Biochemist: The target is a bacterial HPt domain-containing protein: MTQSGYTVTVAKDLADLIPSFMSNRRKELETLRTALAASDFEELRRLGHRMKGAGSSYGFDLVSTIGKTIEDAAKASDAATIGSNLDTYEDYLAKVEIVYE

The starting nanobody, numbered sequentially along its chain, is: QWQLVESGGGLVQAGGSLRLSCTASGFISSLKGVGWYRQTAGNEREWVAFISSKGGTLYADSVKGRFTISRDNAKNTVYLQMNSLKPEDTAVYYCAASLGDVSPDDDDEYDYWGQGTPVTVSS

In silico complex, binder last:
């Protein structure tokens, strides 16, 4: 799915939106870490659900997969799974390469 | 300054179609993007679709393949064509727009909102 990192293809018509999308993903990561530290599993579930939709809509499949995993883990109050997925998300956001077509 | 007015909502049988319109008081070519949201009572607004100033489109998974967003700059109107409607599509539909950079999925980033147009899909 990726090479030395992660690659996502985005339509050129959407290129202007990508800086804001990525900035919101980084803000989202901070909000998720805060909610996890507070054991706020309902907030984690809501954020995971939103993250799943945002990833899917832009074709950032790993964002969508992580969002779904966080949503499901939050329903089960599984803090450890959420924590490991936030670490994966942080690594992904640092490494993802975006190709415009 | 900017006003958005939705129209085209109504009652429709499952499997039917509706076309929603969102008409702006200013030139829609000046907006970075226009999105559609929907809301049922007691729930947060759910993002549905988005069209950028350059014509790029994005859709929520729940509506992909069934809904199509388009724009007509001459009429200052964005359309949401809703096909193969399901009872779960029942909601009040809102259009929203931004002059600045916006993430389609973040309703806090939109500058302007319409009043909403109700859609009811009966089984």

Structural biologist: All the structures and binding outcomes here are computed predictions, not measurements.

Biochemist: What do the nanobody substitutions D101Y, V102P and P104V do?

Structural biologist: In CDR3, Asp101 grazes target Ser20, Val102 grazes target Leu17 and Ser20, and Pro104 rests against target Tyr58. The mutant is a far better predicted binder and becomes the parent. Tyr101 lies against target Asp16 and Leu17 and hydrogen-bonds to Asp16, while Val104 adds a backbone hydrogen bond to target Tyr58. Replacing an acid near Asp16 may help, though this mutant alone cannot apportion credit.

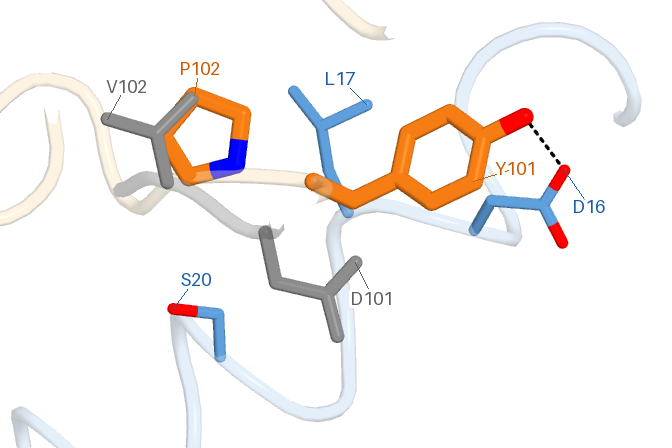
D101Y and V102P near target Asp16, Leu17 and Ser20, with old side chains gray, new ones orange and target residues blue. Only one of the repeated predictions is pictured each time, with dashes for its possible hydrogen bonds; the discussion ignores those that don't recur across predictions.

Biochemist: How about S52H, V104G and E109A?

Structural biologist: Ser52 in CDR2 hydrogen-bonds to the backbone of target Asp13, Val104 holds target Tyr58, and Glu109 in CDR3 hydrogen-bonds to target Ser20 and Asn24. This mutant ranks far worse and cannot be placed reliably on the target. Trimming Val104 and Glu109 may remove useful contacts.

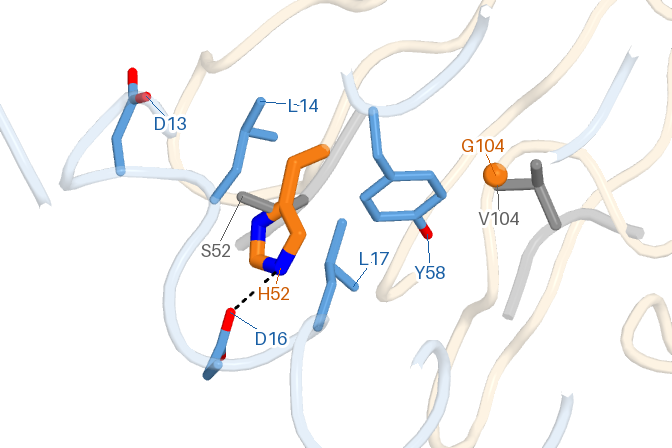
S52H and V104G with target Asp13, Leu17 and Tyr58.

Biochemist: And G56R, T57I and S103F?

Structural biologist: Gly56 and Thr57 in CDR2 skim target Leu14, while Ser103 in CDR3 nestles against target Ser20 and Asn24, hydrogen-bonding to both. Predicted binding is much weaker, with no dependable model of the complex. Phenylalanine may be too bulky for the serine's space.

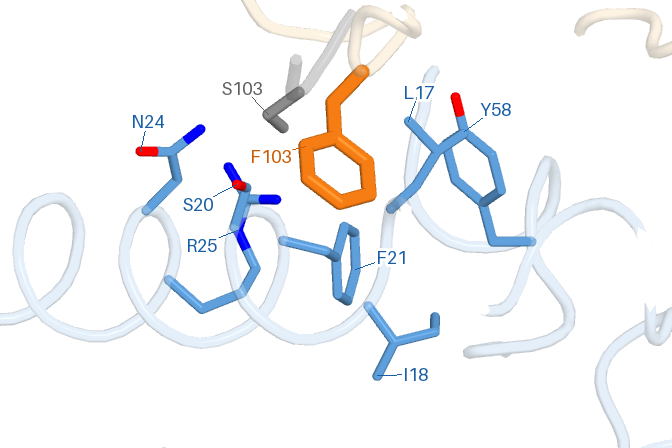
S103F among target Ser20, Phe21 and Asn24.

Biochemist: What if Y101D alone restores the aspartate?

Structural biologist: Tyr101 covers target Asp16 and Leu17. The reversion is expected to reduce affinity greatly. Asp101 makes only a backbone hydrogen bond to target Ser20, and the binder's Ser103 and Val104 lose contacts too. Position 101 therefore matters in itself, probably through packing and avoiding repulsion from Asp16.

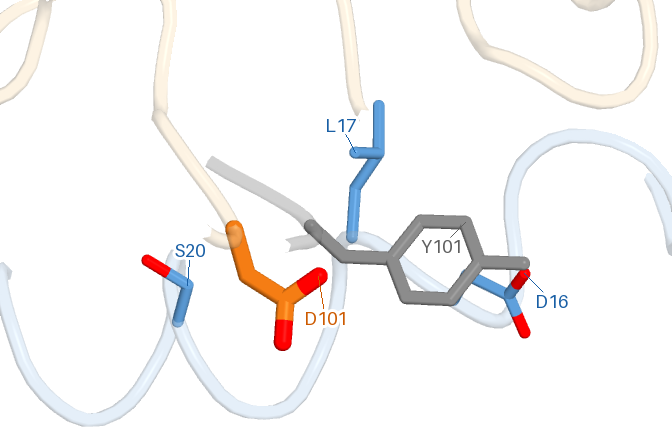
Y101D beside target Asp16, Leu17 and Ser20.

Biochemist: How does D105E fare?

Structural biologist: Asp105 in CDR3 forms a salt bridge with target Arg25, touches target Ala54 and has a backbone hydrogen bond to target Arg50. The mutant ranks far worse. Glutamate keeps these interactions, but elsewhere the binder loses contacts with target Ser20, Asn24 and Ser57, so the extra length may displace the loop.

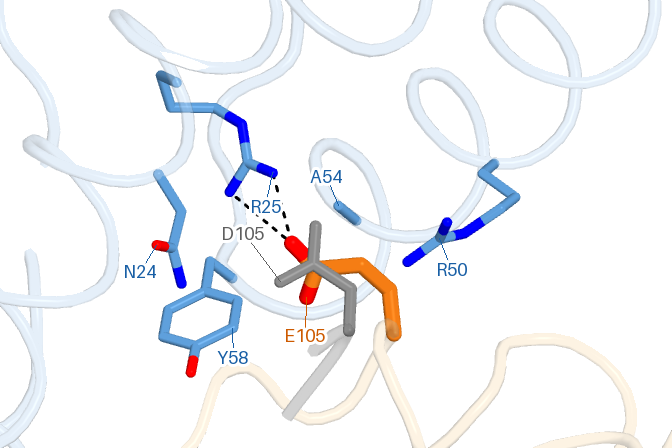
D105E with target Arg25, Arg50 and Ala54.

Biochemist: What about F50M?

Structural biologist: Phe50 in CDR2 leans on target Leu17. Methionine gives a poorer predicted binder. It still reaches Leu17, but CDR3 loses contacts with target Asp16 and Asn24. A rigid ring may support the surrounding interface better than a flexible chain.

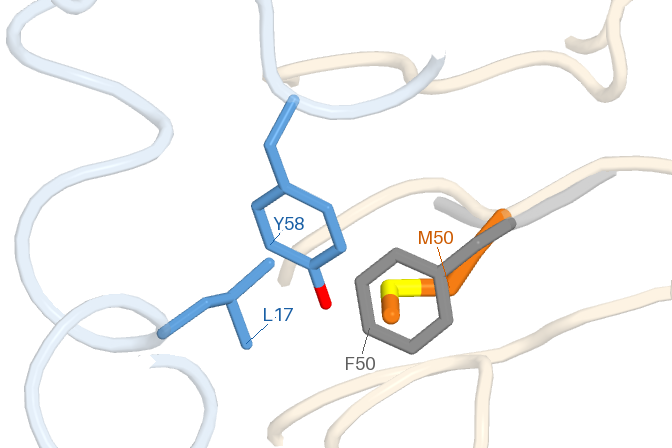
F50M near target Leu17 and Tyr58.

Biochemist: What happens with T57M, Y59T and S103L?

Structural biologist: Thr57 skims target Leu14, Tyr59 in CDR2 has a backbone hydrogen bond to target Ser57, and Ser103 meets target Ser20 and Asn24. The combination is predicted to bind much more weakly. Its placement is uncertain, so crowding at 103 is only a suspicion.

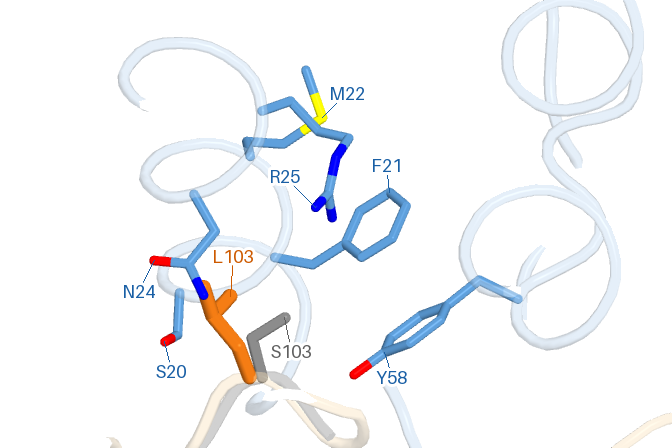
S103L overlaid on the parent's pose, near target Ser20, Phe21 and Asn24.

Biochemist: And G56A?

Structural biologist: Gly56 only brushes target Asp13 and Leu14. This mutant ranks better and becomes the parent. Ala56 settles against Asp13, so the methyl group may fill a small gap or steady CDR2. The gain comes despite the binder's Asp106 and Glu109 losing their hydrogen bonds to the target.

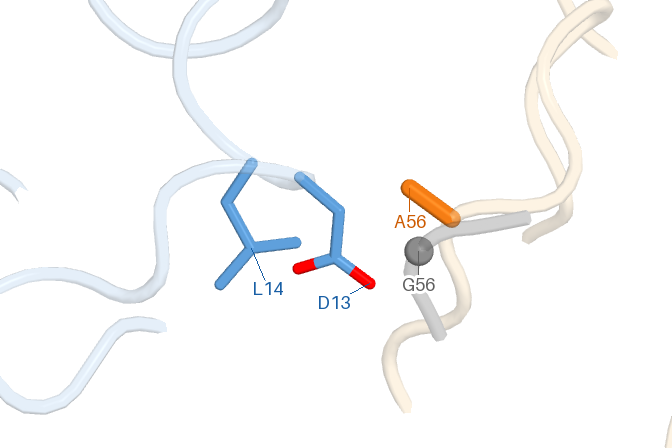
G56A beside target Asp13 and Leu14.

Biochemist: What do Y101I, D107E and D108E do?

Structural biologist: Tyr101 contacts target Asp16, Leu17 and Ser20, whereas Asp107 and Asp108 in CDR3 have no lasting target partner. These substitutions are expected to enhance affinity, and all are carried forward. Ile101 keeps the packing and the backbone bond to Ser20, suggesting that tyrosine's hydrogen bond to Asp16 is dispensable. Neither new glutamate engages the target, but the binder's Asp105 gains a salt bridge to target Arg50 and its Asp106 regains target Asn24. The loop may simply sit better.

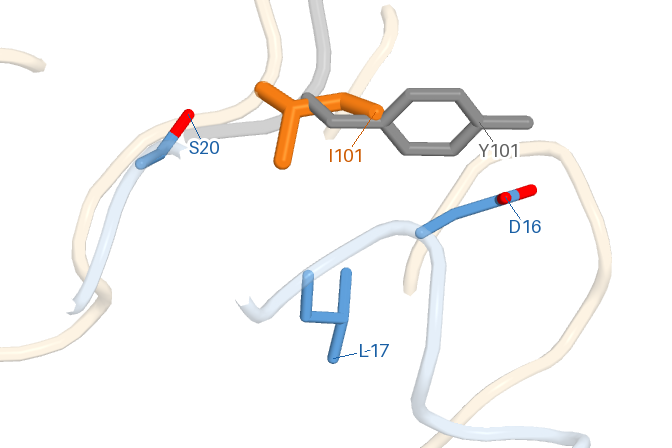
Y101I with target Asp16, Leu17 and Ser20.

Biochemist: How about I101V, S103R and D106M?

Structural biologist: Ile101 covers target Asp16 and Leu17, Ser103 touches target Asn24, and Asp106 in CDR3 bonds with target Asn24 and Arg50. The result is a far poorer predicted binder with no trustworthy placement. Adding a positive charge and removing an acid probably suits this arginine-rich surface badly.

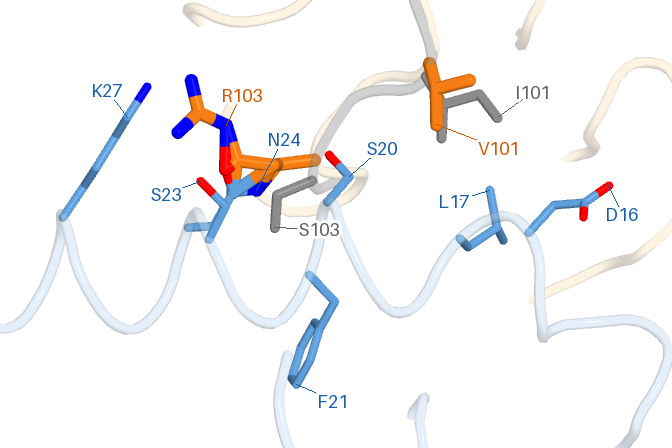
S103R and I101V near target Leu17, Ser20 and Asn24.

Biochemist: And Y59L, P102W and D105K?

Structural biologist: Tyr59 bonds to target Ser57, Pro102 grazes target Ser20 and Tyr58, and Asp105 pairs with target Arg25 and Arg50. The mutant ranks far worse. Its contacts cannot be read reliably, but those arginines would plausibly repel lysine.

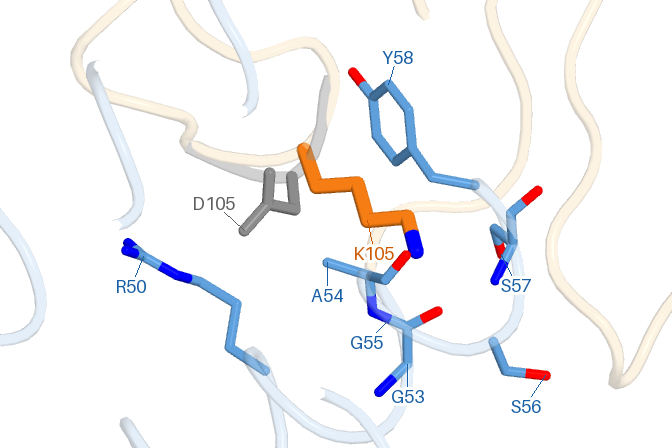
D105K overlaid on the parent's pose, near target Arg50 and Ala54.

Biochemist: What comes of P102H, D105W and E109P?

Structural biologist: Pro102 lightly meets target Ser20 and Tyr58, Asp105 bridges the same target arginines, and Glu109 hydrogen-bonds to target Asn24. Expected affinity falls sharply, and no convincing complex emerges. Lost salt bridges could be responsible, as could a loop reshaped by the proline changes.

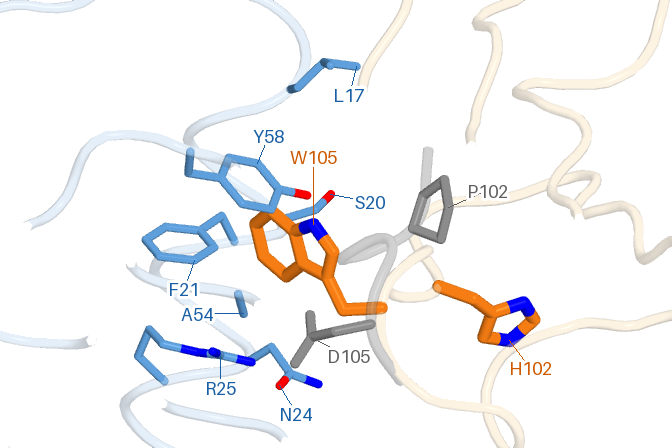
D105W and P102H overlaid on the parent's pose, near target Ser20, Arg25 and Tyr58.

Biochemist: What about I101D, S103A and D106N?

Structural biologist: Ile101 lies on target Asp16 and Leu17, Ser103 on target Asn24, and Asp106 on target Asn24 and Arg50. This mutant is predicted to bind far more weakly. Most local contacts survive, but Asn106 loses Arg50, and position 101 again puts an acid beside Asp16. Either change in charge could hurt, and alanine's share is unknown.

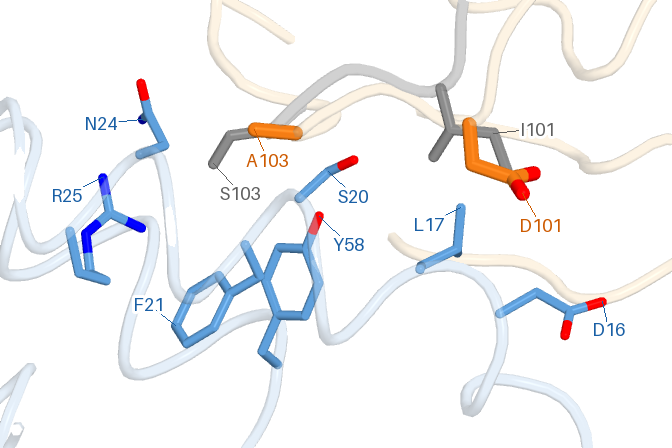
I101D and S103A with target Asp16, Leu17 and Asn24.

Biochemist: How does S103T do by itself?

Structural biologist: Ser103 sits against target Asn24. Threonine ranks far worse. It keeps that contact and adds a hydrogen bond to the backbone of target Ser20, but the binder's Asp105 loses its salt bridge to target Arg25. Even an extra methyl group seems enough to shift the loop.

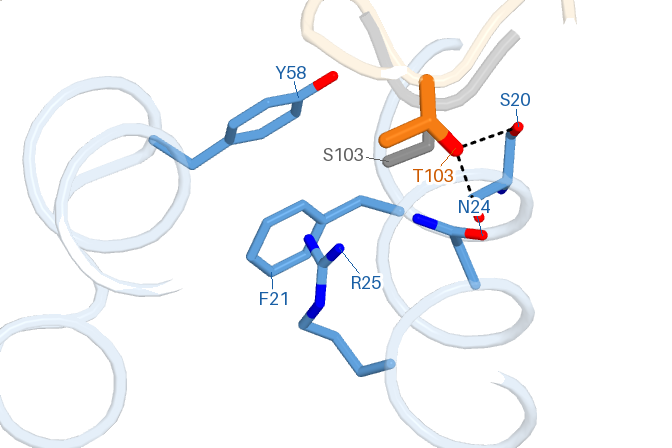
S103T among target Ser20, Asn24 and Arg25.

Biochemist: And F50I?

Structural biologist: Phe50 rests on target Leu17. Isoleucine makes a much poorer predicted binder. It has no persistent target contact, and salt bridges disappear between binder Lys54 and target Asp16 and between binder Asp105 and target Arg50. The shorter, branched chain apparently lacks the reach that methionine retains.

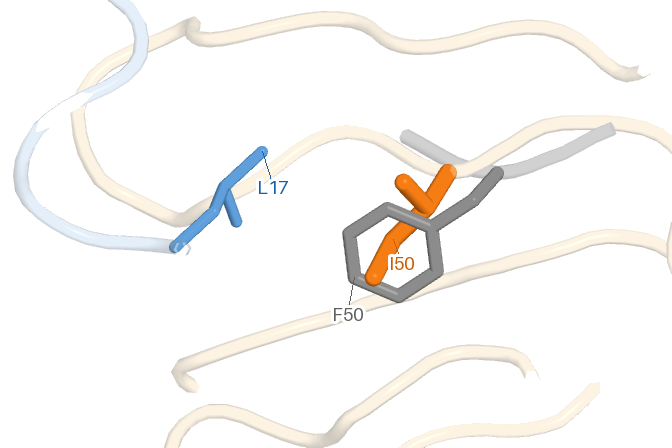
F50I beside target Leu17.

Biochemist: What do A56N, Y59L and S103F give?

Structural biologist: In this parent, Ala56 only brushes target Asp13, Leu14 and Leu17, Tyr59 bonds to target Ser57, and Ser103 meets target Asn24. Predicted binding is far weaker, with the geometry unresolved. Bulk at 103 is again a plausible cause, though the other substitutions may contribute.

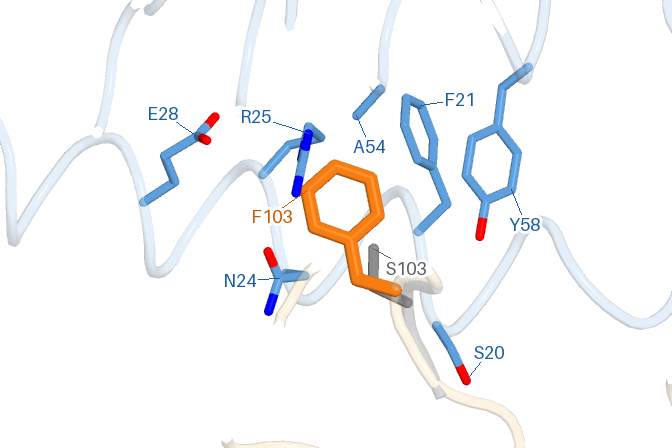
S103F overlaid on the parent's pose, near target Phe21, Asn24 and Arg25.

Biochemist: What does D106Q do?

Structural biologist: Asp106 hydrogen-bonds to target Asn24 and forms a salt bridge with target Arg50. The substitution is expected to reduce affinity greatly. Glutamine merely rests against Asn24, and the binder's Asp105 also loses its bridge to Arg50, suggesting that the neighboring aspartates hold this arginine together.

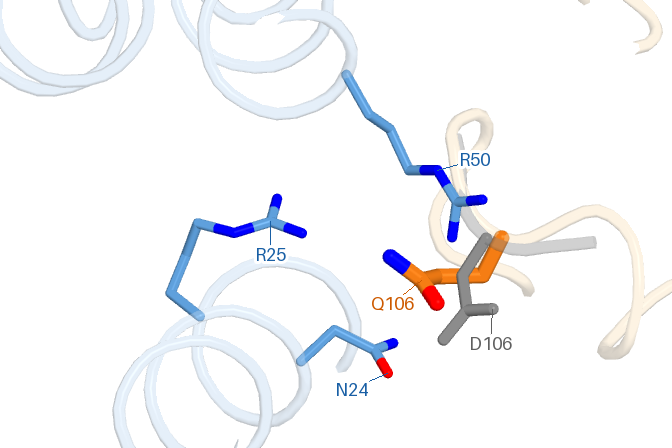
D106Q with target Asn24, Arg25 and Arg50.

Biochemist: How about A56F, S103L and D106Y?

Structural biologist: Ala56 skims the target around Leu14, Ser103 touches target Asn24, and Asp106 holds target Asn24 and Arg50. The mutant ranks far worse and has no reliable bound arrangement. Added bulk and the missing charge are both likely burdens.

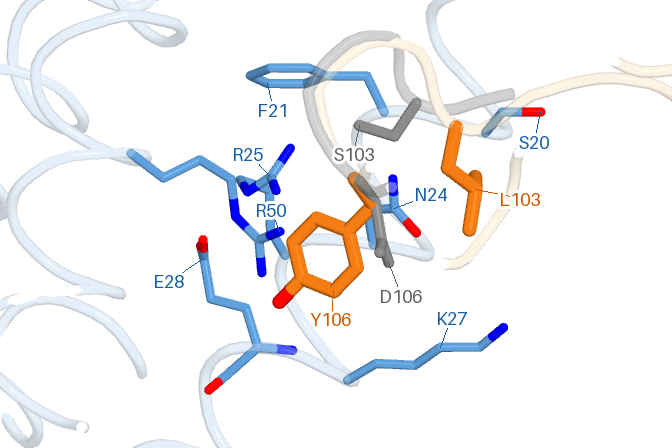
D106Y and S103L near target Ser20, Asn24 and Arg50.

Biochemist: And I101Y?

Structural biologist: Ile101 lies against target Asp16 and Leu17. Restoring tyrosine gives a poorer predicted binder. The hydrogen bond to Asp16 returns, but the binder's Asp105 loses its hold on target Arg50. Isoleucine itself is thus favored here, perhaps because its smaller size lets the loop settle.

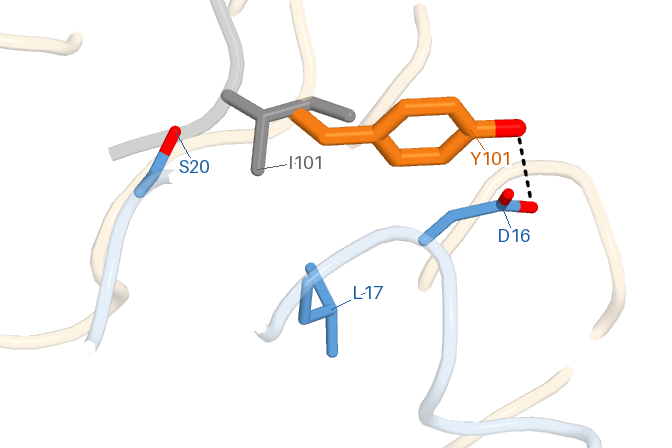
I101Y beside target Asp16, Leu17 and Ser20.

Biochemist: Which design ranks best overall?

Structural biologist: The one carrying G56A, D101I, V102P, P104V, D107E and D108E. It ranks far better than the start, and its interface is modeled with confidence: QWQLVESGGGLVQAGGSLRLSCTASGFISSLKGVGWYRQTAGNEREWVAFISSKGATLYADSVKGRFTISRDNAKNTVYLQMNSLKPEDTAVYYCAASLGIPSVDDEEEYDYWGQGTPVTVSS

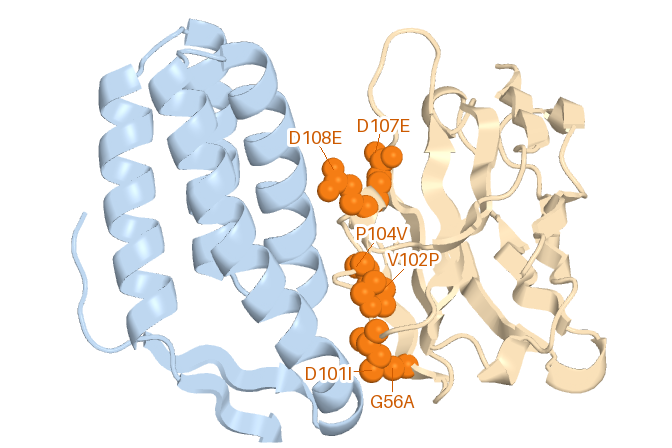
The final complex, with the target pale blue, the binder pale orange and side chains that differ from the start as orange spheres.

Biochemist: So what does this target want from a binder?

Structural biologist: The predictions favor nonpolar cover over target Leu14, Leu17 and Tyr58, supplied by the binder's Phe50, Leu58, Ile101 and Val104. Phenylalanine is preferred to methionine or isoleucine at 50, isoleucine to tyrosine at 101, and alanine to glycine at nearby 56. They also favor aspartates at binder positions 105 and 106, facing target Arg25, Arg50 and Asn24, with a small serine at 103. The framework's Glu44, Trp47 and Asp61 add contacts, though no mutant tests them.

The things to avoid, on these predictions, are an acid at 101, anything larger than serine at 103, a longer side chain at 105, and loss of the negative charge at 106. Even conservative substitutions in this part of CDR3 can keep their own contacts while disturbing those of their neighbors.